A phenylalanine on a short helix, flanked by acidic side chains, marks this site on a bacterial carrier domain-containing protein. The binder is a helical miniprotein of 88 residues. All structures and effects here come from comparing computed predictions, not from measurement.

Target sequence: MRYAAMPPDFLKEETAMNDATIELESALEDKLRAFLVRLLKLDEDQPLPADADLIQQIGLDSIEAFDAIATLHELLDAVIPENFNPKVVNSIRTLARYVLDAFGDEAARRFVALDLETVTAFDAEEDL

Starting binder: MKKKKKKKKELKKYPKRLERFMKRFLRSLGISPEERKELKKKFEEFIKELKGSESLREFKRDLREMIEKYKDNPPIFLFLEFIYEYLQ

A model of the two together, with the target as the first chain:
């Protein structure tokens, strides 16, 4: 009890901000997972951990990676920046961090709240 | 119709996907119609050159050379880097 009294109160306030950010990041990761499952027509039962390398986990290729980031920017009503780093699409976690860093918490919350029914898989029309 | 698992394939199937990638990429850029037309012409030249490759190793070698050549042209560099980064 003693050593939780003085500096921890200040750290506790900062931890509360970090906790709220962690909750937002986790919700964003869950939403991005659902986004990828729908966009790429993945098996909903397939494990897709946020830190998993998407190339290895689902065989993500350049077209799928770009379609994901282009669709993400469209949903956020934004354009892809000139200095975009394709490695951002390496995992759900790197995507989530990118959204938070590039667009901030308010935009991330709007994305988490989106209805994904309008997301259409890139290859679906070609199969028909 | 659903892709449960994606397998890496020979370059024969890649040209159609490259054309769709090019169209998607160009539409996503915030550039003028004139700039888009010029980039489209350049990207079509890249795709034609890459179609001449006989192997994945040759394809990656040619792509790396193009990336180095265009590293000071952000739209072209990004286009090529996406192809290279996710090509297995």
């Amino acid at each position: 009890m003693r050593y939780a009294a003085m500096p921890p109160d200040f750290l506790k306030e900062e931890t509360a901000m970090n906790d709220a950010t962690i909750e937002l990041e986790s919700a964003l990761e869950d939403k991005l997972r659902a986004f990828l499952v729908r966009l790429l027509k993945l098996d909903e039962d397939q494990p897709l951990p946020a830190d998993a390398d998407l190339i290895q986990q689902i065989g993500l290729d350049s077209i799928e990676a770009f379609d994901a980031i282009a669709t993400l920017h469209e949903l956020l009503d934004a354009v892809i920046p000139e200095n975009f780093n394709p490695k951002v699409v390496n995992s759900i976690r790197t995507l989530a961090r990118y959204v938070l860093d590039a667009f901030g918490d308010e935009a991330a919350r709007r994305f988490v709240a989106l209805d994904l029914e309008t997301v259409t898989a890139f290859d679906a029309e070609e199969d028909l | 119709m659903k892709k449960k698992k994606k397998k890496k394939k020979e370059l024969k199937k890649y040209p159609k996907r490259l054309e769709r990638f090019m169209k998607r990429f160009l539409r996503s850029l915030g550039i003028s119609p004139e700039e888009r037309k010029e980039l489209k012409k350049k990207f079509e030249e890249f795709i034609k050159e890459l179609k001449g490759s006989e192997s994945l190793r040759e394809f990656k070698r040619d792509l790396r050379e193009m990336i180095e050549k265009y590293k000071d042209n952000p739209p072209i560099f990004l286009f090529l880097e996406f192809i290279y980064e996710y090509l297995q």

That phenylalanine is the target's F66. Binder helix 1 touches it with F21, R24 and F25, while R17 pairs with target D61. From helix 4, binder L78, F82 and Y86 meet a largely nonpolar surface around target P86. Each trial is compared with the incumbent, the best design so far, initially this one.

Trial 1 makes R24E and F25A in helix 1, and predicted affinity falls. Binder R24 forms salt bridges with target D67 and E74, hydrogen-bonds to T71 and lies against F66 and A70. Glutamate would bring negative charge to those acids, while alanine removes the ring that binder F25 sets against target F66. The variant cannot be placed reliably, and either mutation could be responsible.

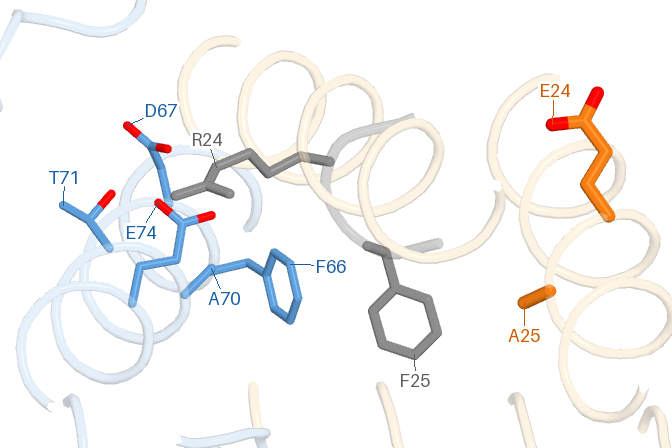
R24E and F25A laid onto the earlier pose by target F66, D67 and E74, with old side chains gray, new ones orange and target residues blue. Here and below, any dashes link polar atoms that lie close in one sampled model; the text counts only contacts that most of the models share.

Trial 2, R17M with E85D, underperforms in silico. In the incumbent, binder R17 pairs with target D61 and touches I63, and binder E85 in helix 4 pairs with target K87. Methionine has no charge and aspartate has less reach, so both salt bridges are plausibly at risk. No dependable complex emerges to show which matters.

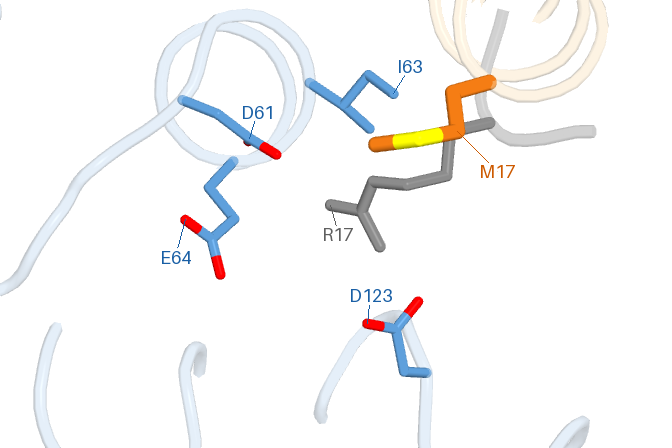
R17M laid onto the earlier pose, near target D61, I63 and E64.

Trial 3 combines R24N and E85S, and the modelled interaction gets weaker. Both replacements are short and neutral, so neither can keep its predecessor's salt bridges, to target D67 and E74 in one case and K87 in the other. The binder's placement becomes uncertain.

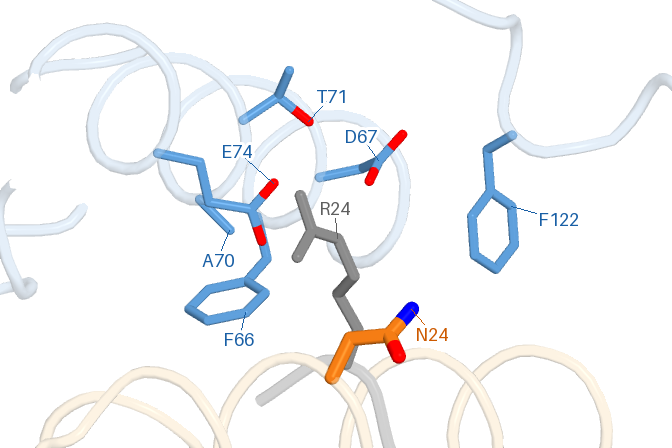
R24N laid onto the earlier pose, near target F66, D67, T71 and E74.

Trial 4, R20K with F82A, scores below the incumbent, with no trustworthy pose. Lysine keeps the charge that binder R20 presents to target D123 and E126. Alanine is the more drastic change, removing a ring that rests on target A65, F66, I69, F84, P86 and V89. Lost nonpolar packing is a reasonable suspect, though the mutations are not separated.

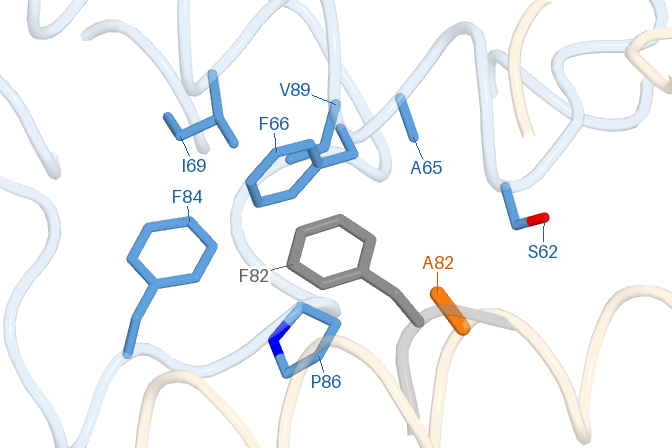
F82A laid onto the earlier pose, among target A65, F66, I69, F84 and P86.

In trial 5, R24A and L78Q lower predicted affinity. Alanine gives up the arginine's links to the target's acids, and glutamine puts a polar amide where binder L78 in helix 4 meets target F84 and P86. Both look like poor chemical matches, but the pose is too uncertain to read new contacts. The starting design remains the incumbent.

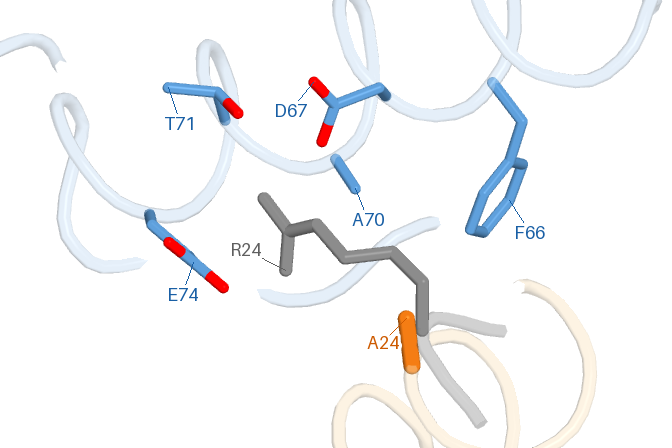
R24A laid onto the earlier pose, facing target F66, D67, A70 and E74.

Trial 6 introduces G30D in the loop after helix 1, and predicted affinity rises sharply. Binder G30 only grazes target V79, and the aspartate makes no lasting contact at all. Elsewhere, binder F21 gains target S62 and binder E81 gains target P86, while packing against target I63, A70 and I69 is lost. These exchanges do not explain so large a gain, although replacing a flexible glycine might steady the loop. G30D is carried forward.

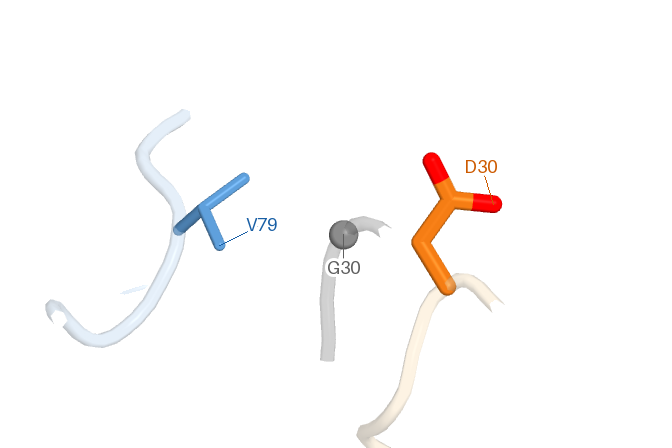
G30D, shown with target V79.

Trial 7 pairs K4R with S28H and scores below the new incumbent. Binder R4, in the N-terminal loop, gains a salt bridge with target E64, hydrogen bonds to the I58 and G59 backbone, and packing on L42 and I58. At the end of helix 1, H28 keeps the serine's contact with target F66, adds A70 and hydrogen-bonds to E74. Binder F82 loses target V89, but the contacts otherwise offer little explanation for the decline.

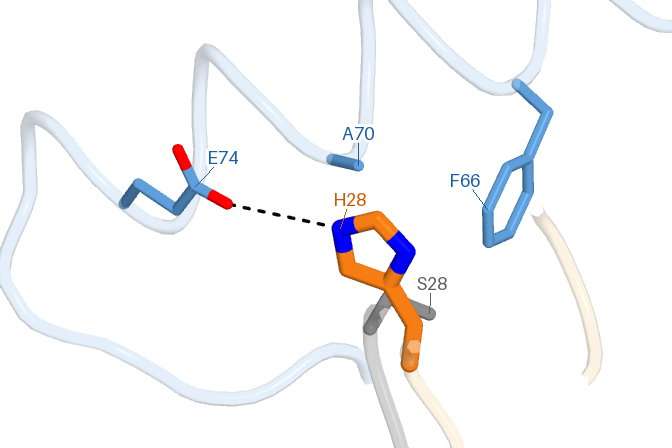
S28H beside target F66, A70 and E74.

Trial 8 tests R24N alone, and the modelled interaction gets much weaker. Here binder R24 bridges target D67 and E74, hydrogen-bonds to T71 and leans on F66 and F122. With asparagine, no credible pose is found. This isolates the position and suggests that it needs arginine's reach and positive charge, consistent with the earlier glutamate and alanine variants.

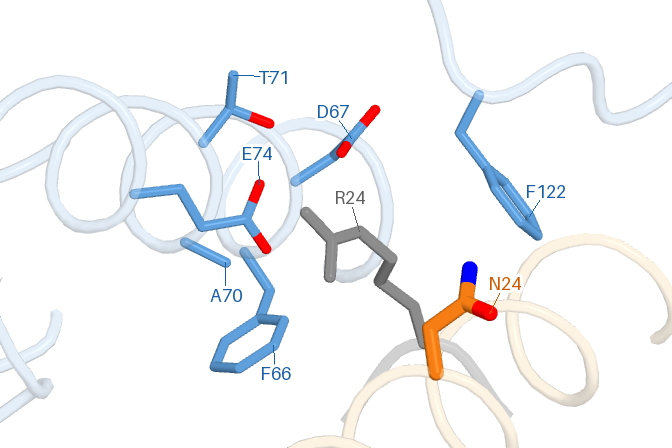
R24N laid onto the earlier pose, with target F66, D67, T71, E74 and F122.

With F25E in trial 9, predicted affinity falls steeply. The binder's phenylalanine sits against target F66, whereas the glutamate finds no stable partner. The binder moves, its R24 loses target F66 and T71, and its F21 loses target S62. A carboxylate is probably a poor neighbor for an aromatic ring on an acidic surface.

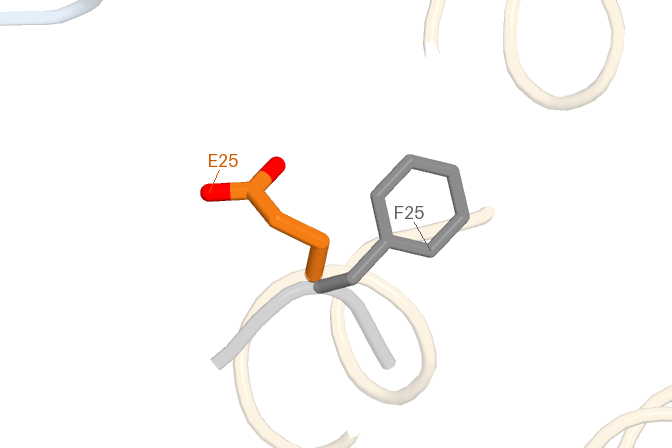
F25E with the old binder laid onto the new pose, where no target residue is close enough to be drawn.

Trial 10, F21Y plus L87G, underperforms badly in silico and yields no reliable complex. Binder F21 nestles against target S62, I63 and F66, where an added hydroxyl may be hard to accommodate. Binder L87 makes no persistent target contact, but glycine could loosen the end of helix 4. The two effects cannot be told apart.

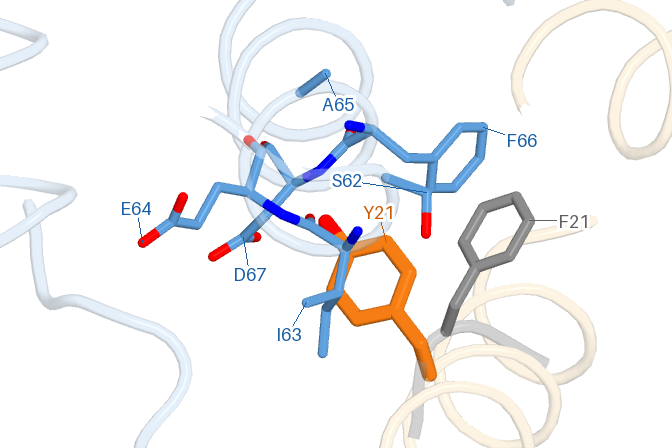
F21Y laid onto the earlier pose, near target S62, I63, F66 and D67.

R27E and E85D, in trial 11, score far below the incumbent, and the pose is again unresolved. Binder R27 in helix 1 merely brushes target F122, though reversing its charge could bring repulsion from this acidic target. Binder E85 pairs with target K87, touches P86 and hydrogen-bonds to N90, partners that a shorter aspartate may not reach. E85D again comes with another mutation, so its own cost is unknown.

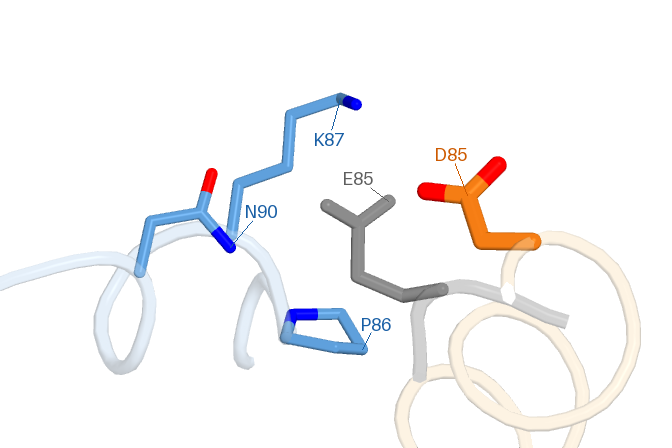
E85D laid onto the earlier pose, beside target P86, K87 and N90.

Trial 12 makes Y86M, and predicted affinity drops a long way. The binder's tyrosine fits among target I55, L60, D61, S62, A65, P86 and V89, with hydrogen bonds to N90 and the nearby backbone. Methionine offers neither the flat ring nor the hydroxyl, which may be why no convincing pose remains. The G30D design stays the incumbent.

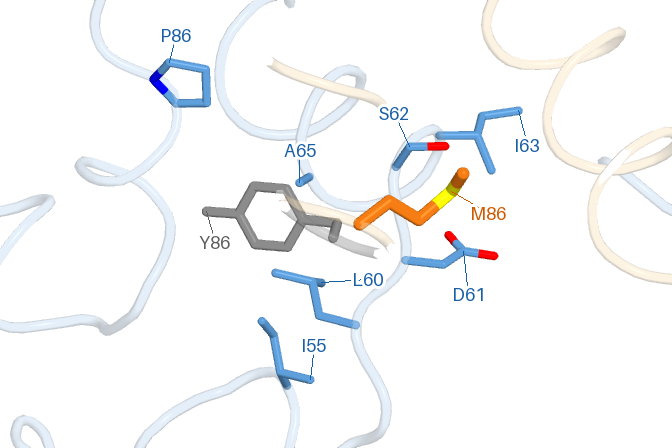
Y86M laid onto the earlier pose, among target I55, L60, S62, A65 and P86.

Trial 13 brings K2S and F82V, and the variant outperforms the incumbent in silico. Binder K2 only skims target K41 and L42, and serine makes no steady contact there. The binder settles differently: V82 leaves the patch around target F66 and P86 to touch S62 and I63, with a backbone hydrogen bond to S62. Binder D30 reaches target V79, R24 trades target F66 for A70, and L78 loses target F84. The large ring at binder position 82 is thus dispensable in this arrangement, though neither mutation can be credited alone. Both are kept.

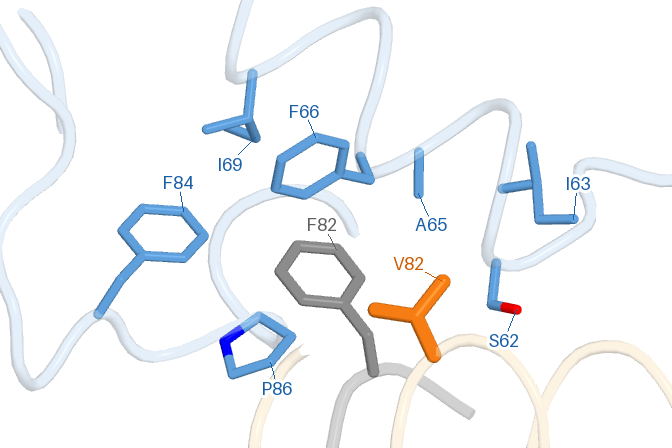
F82V with target S62, I63, F66, F84 and P86.

In trial 14, L29M and L63T make the modelled interaction stronger. Binder L29, in the loop after helix 1, has no regular partner, but M29 lies against target F66, I80 and E82. The pose shifts, and binder S28 and D30 form backbone-to-backbone hydrogen bonds with target I80. Binder position 63, in helix 3, has no steady target contact before or after. The flexible methionine plausibly helps the two loops meet, although an indirect effect of threonine is possible. Both mutations enter the incumbent.

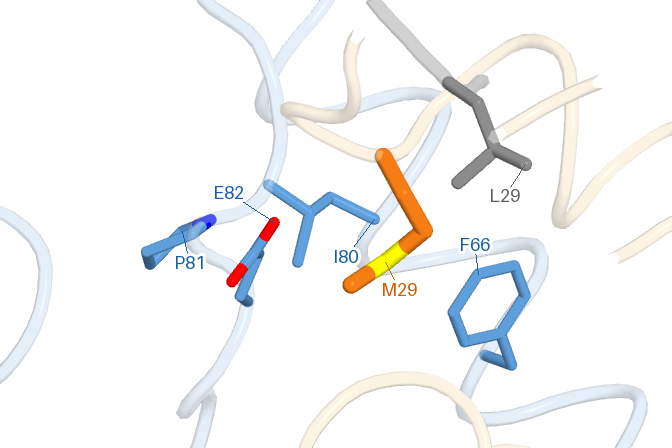
L29M with target F66, I80, P81 and E82.

Trial 15 combines I31L and L87G, and predicted affinity falls heavily. Binder I31, in the same loop, rests on target E82, a contact that leucine does not keep. Binder position 87 has no steady target contact with either residue. Altered branching in the loop or a less stable helix 4 could contribute, but the one lost contact hardly explains the size of the drop.

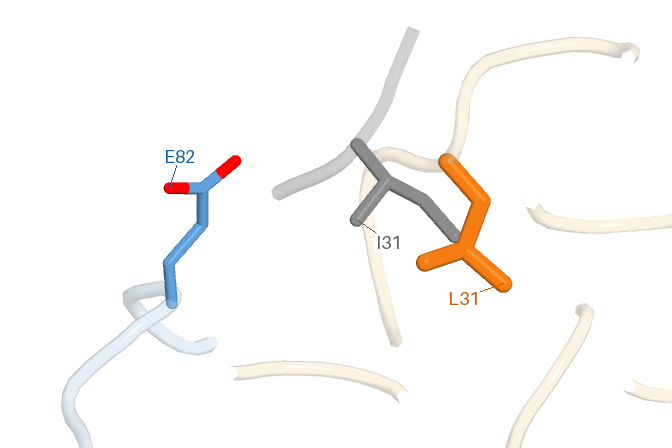
I31L, shown with target E82.

Trial 16 tries S28H by itself, and it scores below the incumbent. Histidine preserves the serine's packing and backbone hydrogen bond with target I80 and extends to A70 and E74. Binder R24, however, loses both its contact with target A70 and its salt bridge with E74. The larger ring seems to compete for the arginine's partners, at least in this pose.

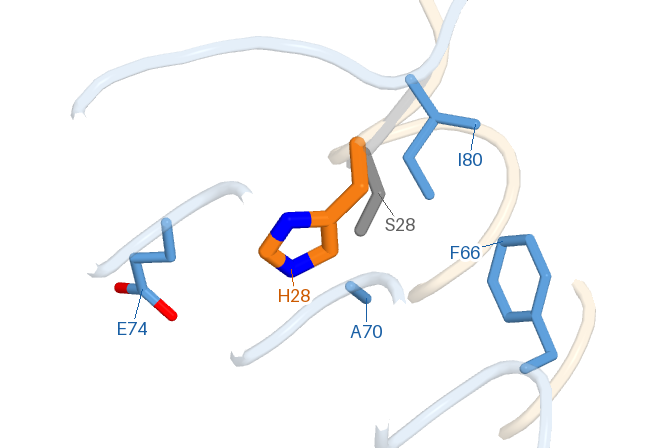
S28H among target F66, A70, E74 and I80.

With F25W in trial 17, the modelled interaction becomes far weaker. Tryptophan still touches target F66 and adds I80, but the binder shifts, its I31 losing target E82 while its R20 gains a salt bridge with target E126. The indole may be too bulky for the existing fit. Together with F25E, this suggests that both nonpolar character and size matter here.

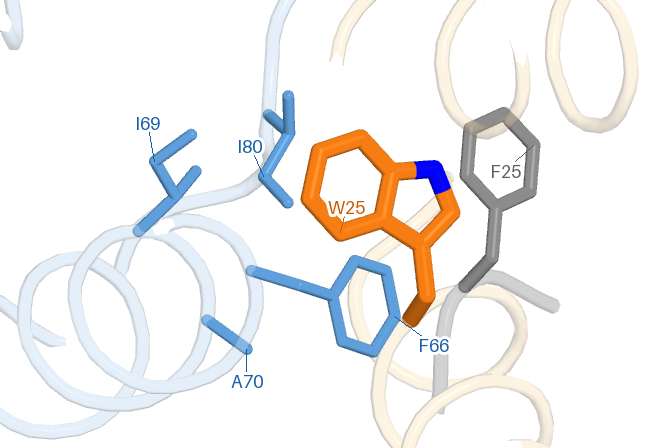
F25W near target F66, I69, A70 and I80.

Trial 18, F21Y with Y86F, greatly underperforms in silico. Binder Y21 keeps target I63 and F66 and adds D67. Binder Y86 by now lies on target D61 and I63, with a backbone hydrogen bond to S62; F86 touches D61 and S62 but loses I63 and that bond. The pose moves, and binder I31 and P74 both leave target E82. Adding one hydroxyl and removing another appears to disturb the wider fit, with the blame unresolved.

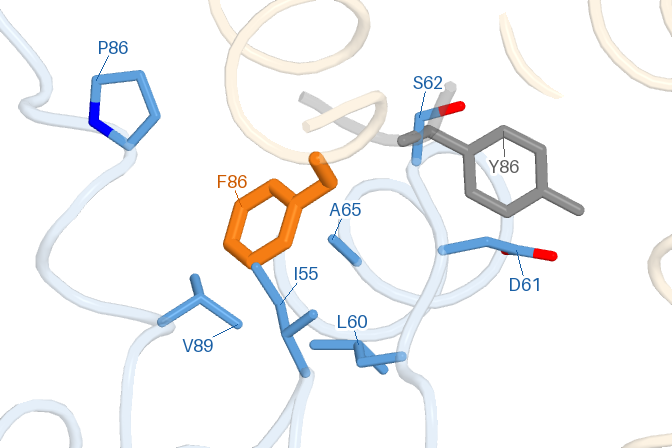
Y86F with the old binder laid onto the new pose, near target L60, D61, S62 and P86.

The best design overall is that of trial 14, carrying K2S, L29M, G30D, L63T and F82V. Its interface is confidently modelled, and its predicted affinity is far above that of the start.

Final binder: MSKKKKKKKELKKYPKRLERFMKRFLRSMDISPEERKELKKKFEEFIKELKGSESLREFKRDTREMIEKYKDNPPIFLFLEVIYEYLQ

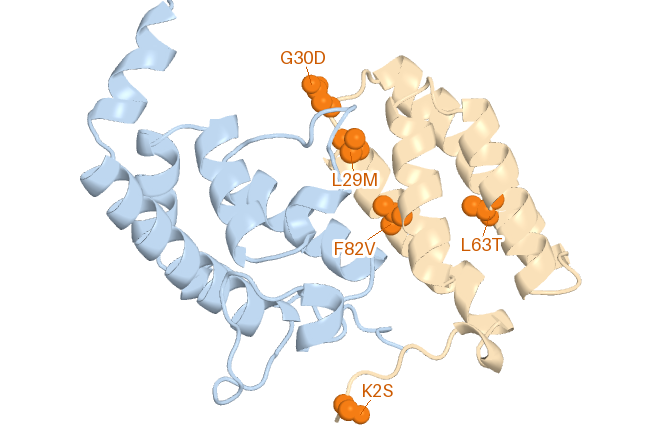
The final complex, with the target pale blue, the binder pale orange and side chains that differ from the start as orange spheres.

The predictions favor a binder that covers target F66 with well-fitted nonpolar groups and answers the surrounding acids with positive charge. The clearest preferences, from single mutations, are arginine at binder position 24, spanning target D67, T71 and E74, and phenylalanine at 25, against target F66. Binder F21 on target I63 and F66, and R17 on target D61, complete that face, though neither is varied alone.

In and beside the following loop, the favored design has a small serine at binder position 28, methionine at 29, aspartate rather than glycine at 30 and isoleucine at 31, pairing backbone with target I80 and covering V79 and E82. On helix 4, it keeps binder L78 against target F84 and P86, and sets V82 and Y86 by target S62 and I63.

The predictions argue against a short or acidic side chain at binder position 24, glutamate or tryptophan at 25, histidine at 28 and methionine at 86. F21Y, E85D and L87G are suspect too, but appear only in combinations. Extra contacts are no guarantee of higher predicted affinity, especially when a larger side chain displaces those already made.